Editing a minibinder against a DUF2116 family Zn-ribbon domain-containing protein

Target sequence: MKGCLECGRELLGRCDKKYCSDGCRNSYNNRVHREEMEESRLINRILNNNRKILKGLIIAGRRSSTLLELSEKGFNFRYSTSFEMKKNRKVVIYCYNYSYIIGSKGIVYVAQKII

Starting binder sequence: QNYNINLSEGGEALFLYMVEIAKKVFSIKYAKKFSKEELEKYHKEFIEKYKNKKIKNMAELMDLYEEFLKQQ

The two are predicted to dock like this:
């Protein structure tokens, strides 16, 4: 059974039809776009906060932190801008121009990315 | 634009590394509720349950890991 992507009503006509009307097509596309923009703003806020935390450590001359300290500062480990798998199964995680490696015993090594 | 680590492209090695990160983060959060031995047990159980699942990204993995711990 084929249903309209927005309202769910049975679609009549061509087998490749996705919407029962231009109204539903526009409504679906607008809602999907709005939801994507809201998610993007949230993720950007998280990434910018993470960057601020890492920047603060680097400005203070530090090369390491702990999972506890980062968590207390509000660091969110769910999001990053990229990662790189290194030898010996180490993963370097990037937040824009900063990087971190989660090591043993809750130690986190931080650095500024070399351009 | 999605800034999540894409686990579907990284294979088992990336999955296991990222699950180790989730373990380290949540072991701190749940240290008062679970013993170290229990956390190791639940870690192994999580890996077995999800090693063949299609997990989209790190955010989903961490959400699944925490929900798994909450159910224990």
């Amino acid at each position: 059974m084929k249903g309209c992507l927005e309202c769910g009503r049975e679609l009549l006509g061509r087998c490749d039809k996705k919407y029962c009307s231009d109204g539903c097509r526009n409504s679906y596309n607008n809602r999907v776009h709005r939801e994507e923009m809201e998610e993007s703003r949230l993720i950007n806020r998280i990434l910018n906060n993470n960057r601020k935390i890492l920047k603060g450590l680097i400005i203070a001359g530090r090369r390491s932190s702990t999972l506890l300290e980062l968590s207390e500062k509000g660091f969110n480990f769910r999001y990053s801008t990229s990662f790189e798998m290194k030898k010996n199964r180490k993963v370097v995680i990037y937040c824009y121009n900063y990087s971190y490696i989660i090591g043993s015993k809750g130690i986190v090594y931080v650095a500024q990315k070399i351009i | 634009q999605n800034y999540n680590i894409n686990l579907s492209e990284g294979g088992e090695a990336l999955f296991l590394y990222m699950v180790e990160i989730a373990k380290k983060v949540f072991s701190i959060k749940y240290a008062k509720k679970f013993s170290k031995e229990e956390l190791e047990k639940y870690h192994k159980e999580f890996i077995e349950k999800y090693k063949n699942k299609k997990i989209k990204n790190m955010a989903e993995l961490m959400d699944l890991y925490e929900e798994f711990l909450k159910q224990q």

Every structure and effect described here comes from computational prediction, not measurement.

1. Binder Y3 rests on target I43 and L47, while binder F26 grazes target R78 and binder D63 forms a salt bridge with it. Does Y3F/F26Y/D63S improve or worsen predicted binding? It worsens it. The binder cannot be placed reliably, so new contacts are unknown, but removing the charge facing R78 may contribute.

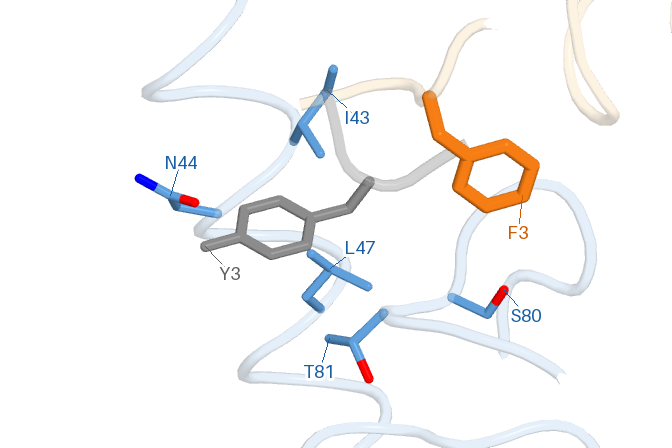
Y3F overlaid on the starting pose near target I43 and L47, with the old side chain gray, the new one orange and target residues blue. Dashes in these pictures mark polar contacts in a single prediction; the text goes by what most predictions agree on, which may be fewer bonds.

2. Binder A59 sits against target Y79, and binder M62 against target F77 and R78. What does A59N/M62Y do to predicted affinity? It lowers it sharply. No dependable pose emerges; the larger, more polar pair may fit this patch poorly.

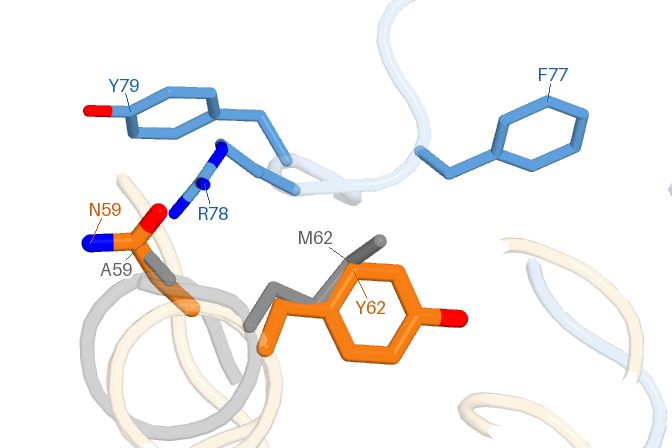
A59N/M62Y beside target F77, R78 and Y79.

3. In the binder's first helix, A13 and V19 lack steady contacts, while I28 meets target L67 and L68. Does A13E/V19A/I28V improve on the starting design? Yes, predicted binding improves, and this becomes the incumbent, the base for further edits. Binder V28 keeps both leucines and E13 reaches target M85, though binder E66 loses its salt bridge to target R78. No single edit can be credited.

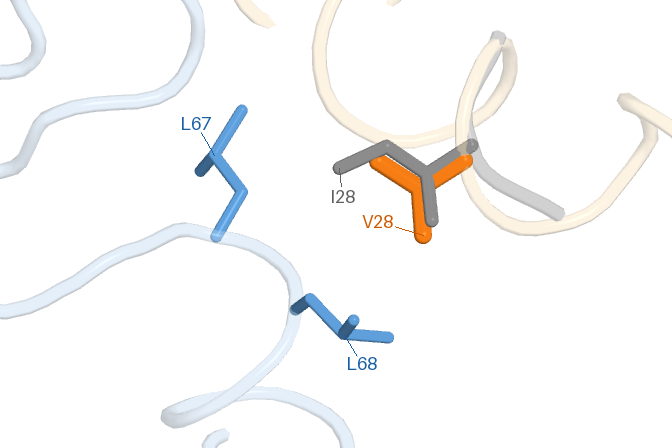
I28V beside target L67 and L68.

4. Binder N2 skims target S80 to S82, binder K24 touches target I102 and hydrogen-bonds to the G103 backbone, and binder M62 meets target F77 and R78. What is the likely effect of N2E/K24Y/M62F? A predicted loss in binding. Binder F62 keeps both partners, E2 has none, and Y24 shifts to target L67. The lost hydrogen bond and binder V28's separation from target L68 may outweigh binder E66's restored salt bridge.

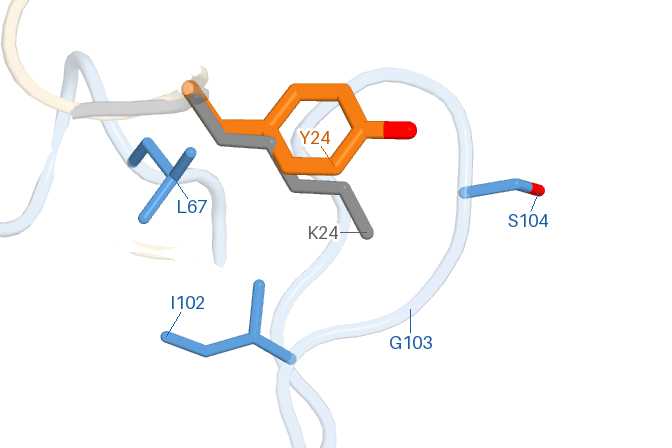
K24Y among target L67, I102 and G103.

5. Binder N2 brushes target S80 to S82, while binder Y17 lies on target R89 and V91 and hydrogen-bonds to the V91 backbone. Is N2Q/Y17A predicted to bind more tightly than the incumbent? Yes, much more tightly, and it becomes the incumbent. Binder Q2 only grazes target F83, but binder A17 and L16 now flank target R89, which forms a salt bridge with binder E13. Removing the bulky ring plausibly lets that arginine settle against the helix, offsetting lost contacts with target L47, Y79 and M85, though neither edit is tested alone.

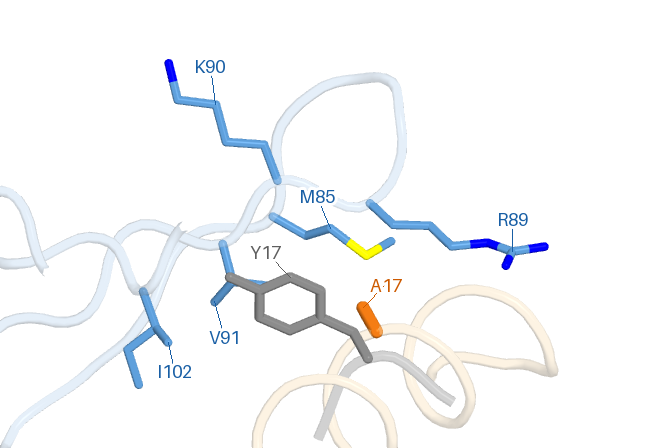
Y17A near target M85, R89 and V91.

6. Binder L14 contacts target F83 and M85, and binder M62 contacts target F77 and R78. Is L14Y/M62I expected to keep, gain or lose binding? It is expected to lose binding. Both replacements retain their partners, while binder E13 gains target M85 and binder A17 leaves target R89. These contacts do not clearly explain the decline.

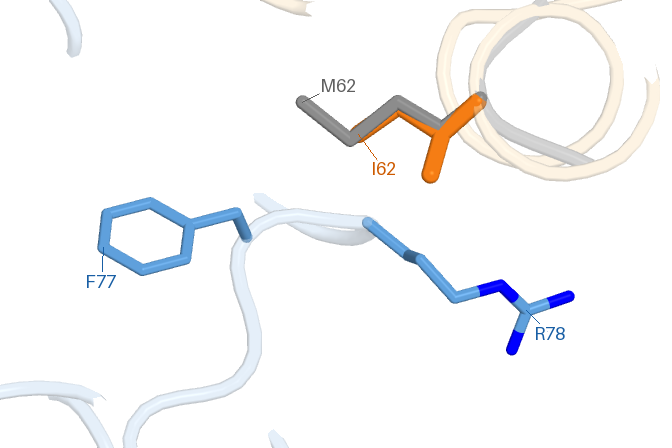
M62I beside target F77 and R78.

7. Binder K24 lies along target I102 and G103, hydrogen-bonding to their backbone, and binder V25 touches target F77. Does K24L/V25L improve or worsen predicted binding? It worsens it. Binder L25 adds target L67, binder L24 moves to target S104, and binder I21 loses target V91. Leucine's side chain cannot donate hydrogen bonds as lysine's does, a likely cost.

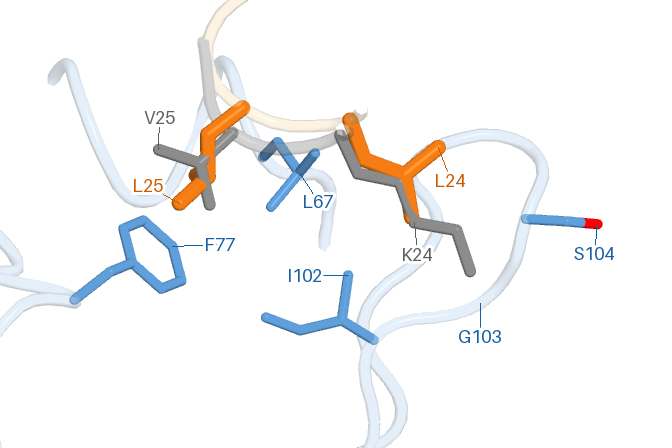
K24L/V25L among target L67, F77, I102, G103 and S104.

8. Binder Y3 now only skims target S80 and T81, and binder I21 leans on target V91. What does Y3S/I21F do to predicted affinity? Nothing meaningful. Binder S3 stays peripheral, while F21 reaches target F77, I93, Y100 and I102. Packing lost between binder I5 and target F83, and between binder K24 and target G103, may cancel the benefit.

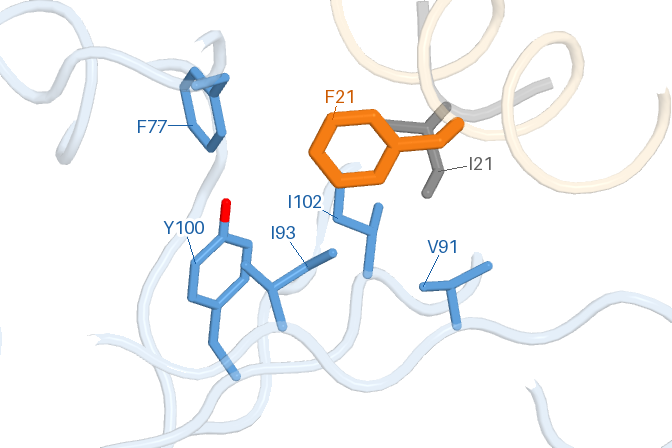
I21F among target F77, V91, I93, Y100 and I102.

9. Binder Q2 grazes target F83, and binder L14 sits on target F83 and M85. Does Q2R/L14V improve on the incumbent? No, predicted binding is on a par. Binder R2 brushes target S80 and T81, and binder V14 keeps both partners, suggesting that a smaller aliphatic side chain suffices.

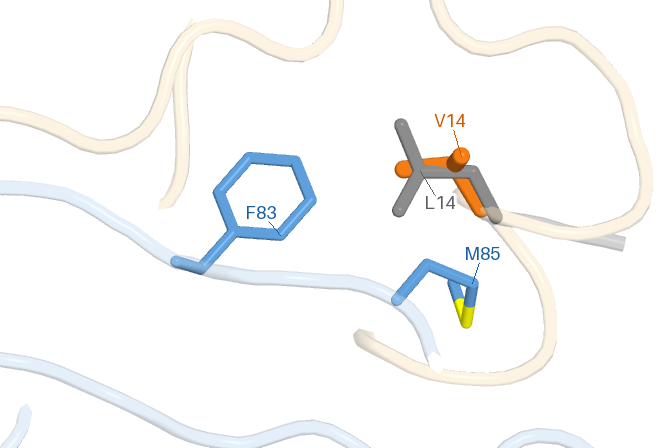
L14V beside target F83 and M85.

10. Binder E13 pairs with target R89, binder V28 meets target L67 and L68, and binder M62 spans target F77 and R78. What is the likely effect of E13D/V28I/M62V? A loss in modelled binding. Binder D13 keeps the salt bridge, but I28 and V62 let go of target L68 and F77 respectively, so reduced hydrophobic packing is a plausible cause.

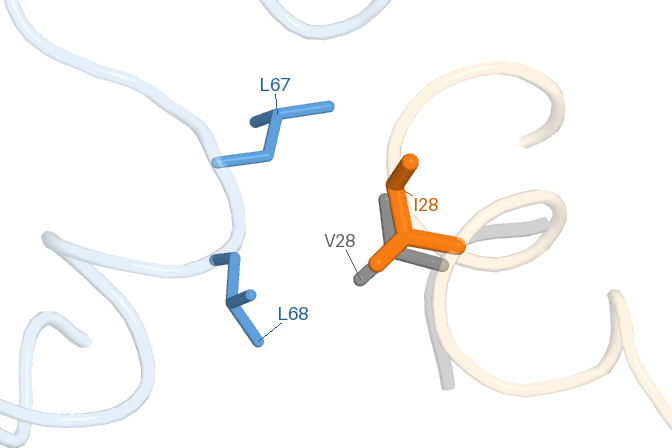
V28I beside target L67 and L68.

11. Binder V25 and M62 share target F77, and M62 also touches target R78. Is V25M/M62W predicted to bind more tightly than the incumbent? No, it is essentially unchanged. Binder M25 adds target L67 and I102, while binder W62 stays on target R78 and hydrogen-bonds to the F77 backbone. Losses elsewhere, including binder K24's hydrogen bond to target I102, may balance these gains.

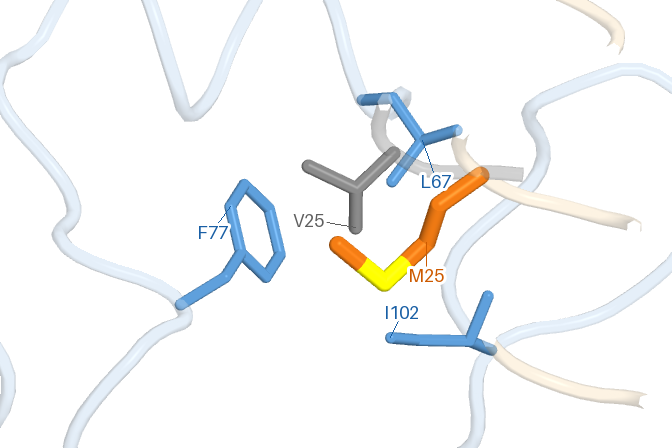
V25M among target L67, F77 and I102.

12. Binder Q2 lightly touches target F83, and binder V25 rests on target F77. Is Q2K/V25Y expected to keep, gain or lose binding? A loss is expected. Binder K2 grazes target T81, and binder Y25 still meets target F77. The contacts offer no clear cause, though position 2's tolerance of arginine casts suspicion on the bulky tyrosine.

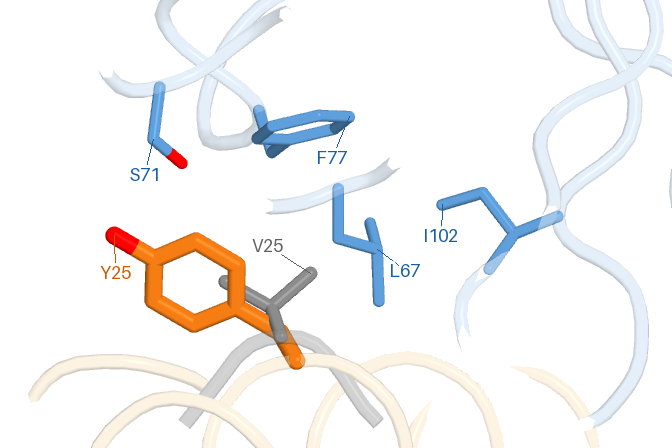
V25Y among target L67, S71, F77 and I102.

13. Binder K24 hydrogen-bonds to target I102 and G103, and binder V28 lies against target L67 and L68. Does K24M/V28F improve or worsen predicted binding? It worsens it. Binder F28 keeps both leucines, and M24 touches target I102 without hydrogen bonding. Methionine resembles lysine's long stem but lacks its amino group, which probably matters here.

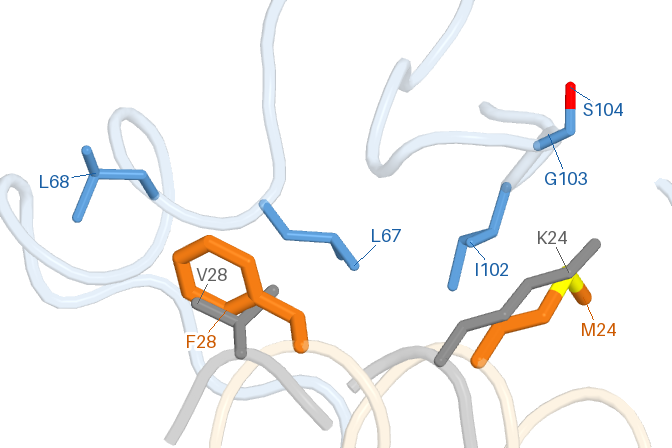
K24M/V28F near target L67, L68, I102 and G103.

14. Binder Y3 skims target S80 and T81, while binder K24 holds the backbone of target I102 and G103. What does Y3H/K24F do to predicted affinity? It lowers it greatly. Binder H3 gains a backbone-to-backbone hydrogen bond with target S80 and rests on T81, while binder F24 turns to target L67 and G106. Losing lysine's hydrogen bonds, along with binder L16 and A17's packing against target R89, may explain the drop.

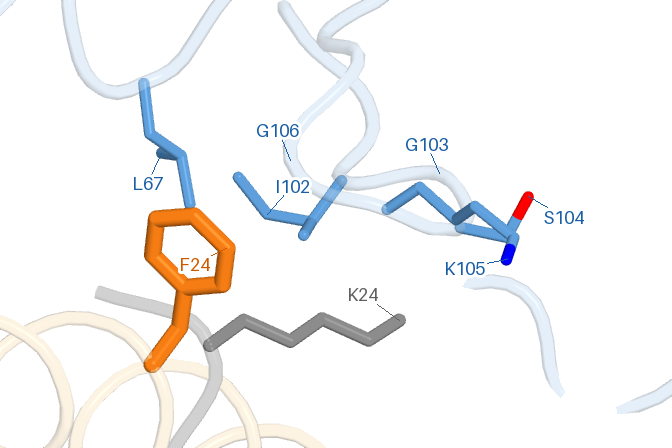
K24F among target L67, I102, G103 and G106.

15. Binder E13 forms a salt bridge with target R89, and binder M18 touches target F83. Does E13D/M18F improve on the incumbent? No, computed binding is comparable. Binder D13 only grazes target M85 and R89, while binder F18 adds target V91, perhaps compensating for the missing bridge.

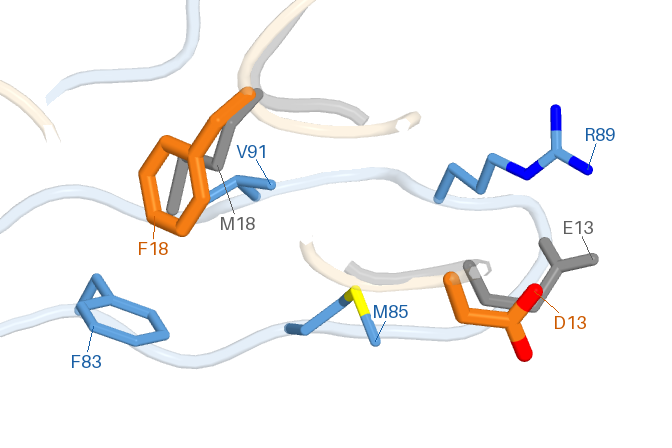
E13D/M18F near target F83, M85, R89 and V91.

16. Binder I21 contacts target V91, and binder F26 brushes target R78. What is the likely effect of I21F/F26W? No real change in predicted binding. Binder W26 has no steady partner, and F21 again reaches target F77, I93, Y100 and I102. This looks like a trade, since binder K24 and M62 stop packing against target G103 and F77 respectively.

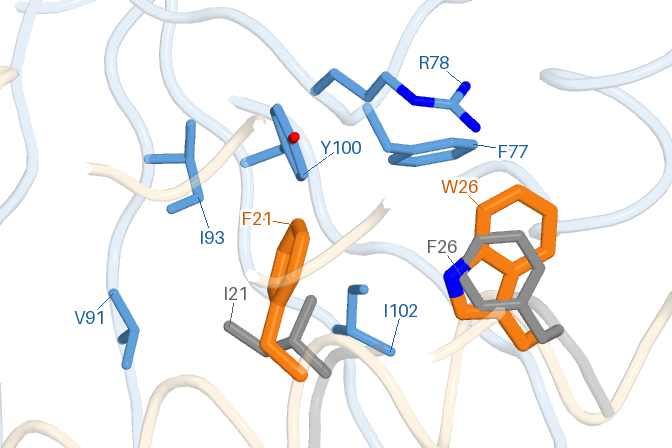
I21F/F26W near target F77, R78, I93, Y100 and I102.

17. Binder E13 and E66 pair with target R89 and R78 respectively, and binder V25 sits on target F77. Is E13Q/V25W/E66L predicted to bind more tightly than the incumbent? No, far more weakly. Binder W25 spreads over target L67, S71 and F77, but neither neutral replacement, Q13 or L66, can form a salt bridge. The lost charge pairs, the large ring or both may be responsible.

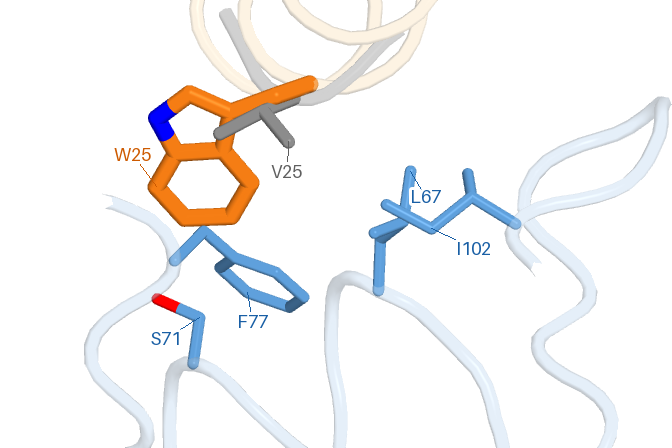
V25W among target L67, S71, F77 and I102.

18. Binder I5 and V25 touch target F83 and F77 respectively, and binder K24 hydrogen-bonds to target I102 and G103. Is I5E/K24L/V25P expected to keep, gain or lose binding? A large loss is expected. Binder E5 sets a charge against target F83, binder L24 meets target L67 and I102 without hydrogen bonds, and binder P25 only grazes target L67. Proline may also distort the helix, consistent with binder L16, A17 and V28 losing contacts.

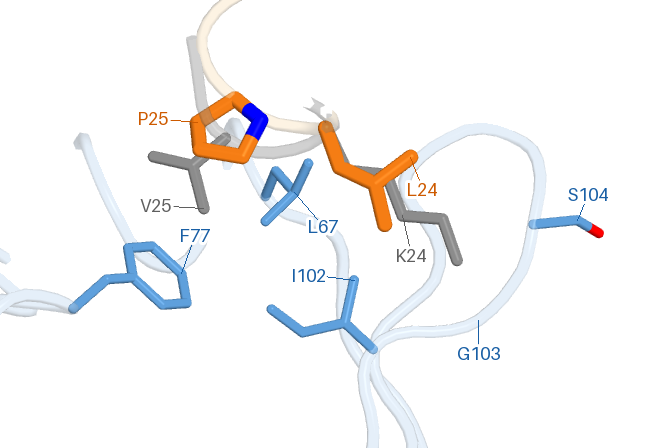
K24L/V25P near target L67, F77, I102 and G103.

The best overall is design 5, which carries N2Q/A13E/Y17A/V19A/I28V and is predicted to bind far better than the start.

Final binder sequence: QQYNINLSEGGEELFLAMAEIAKKVFSVKYAKKFSKEELEKYHKEFIEKYKNKKIKNMAELMDLYEEFLKQQ

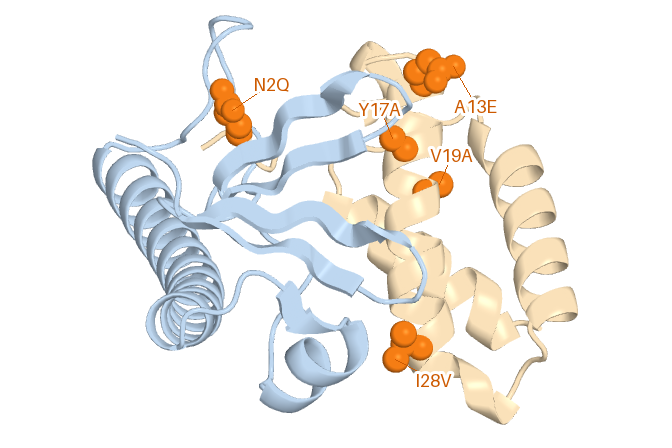
The final complex, with the target pale blue, the binder pale orange and side chains that differ from the start as orange spheres.

The predictions favor a hydrophobic binder face secured by polar anchors, although combined edits leave individual roles inferred. Binder I5, L14 and M18 cover target F83; binder I21 meets target V91; binder V25 and M62 share target F77; binder V28 touches target L67 and L68; and binder A59 fits against target R78 and Y79. The favored anchors are binder K24, donating hydrogen bonds to the backbone of target I102 and G103, and acidic side chains facing the target's arginines: binder D63 and E66 for R78, and binder E13, beside L16 and a small A17, for R89.

The predictions argue against replacing binder K24, stripping away those acids, or putting tyrosine, tryptophan or proline at binder position 25. Methionine is the safest choice at binder position 62, where only tryptophan, paired with V25M, holds level. Larger hydrophobic side chains at binder positions 18 and 21 add contacts without a predicted gain in binding.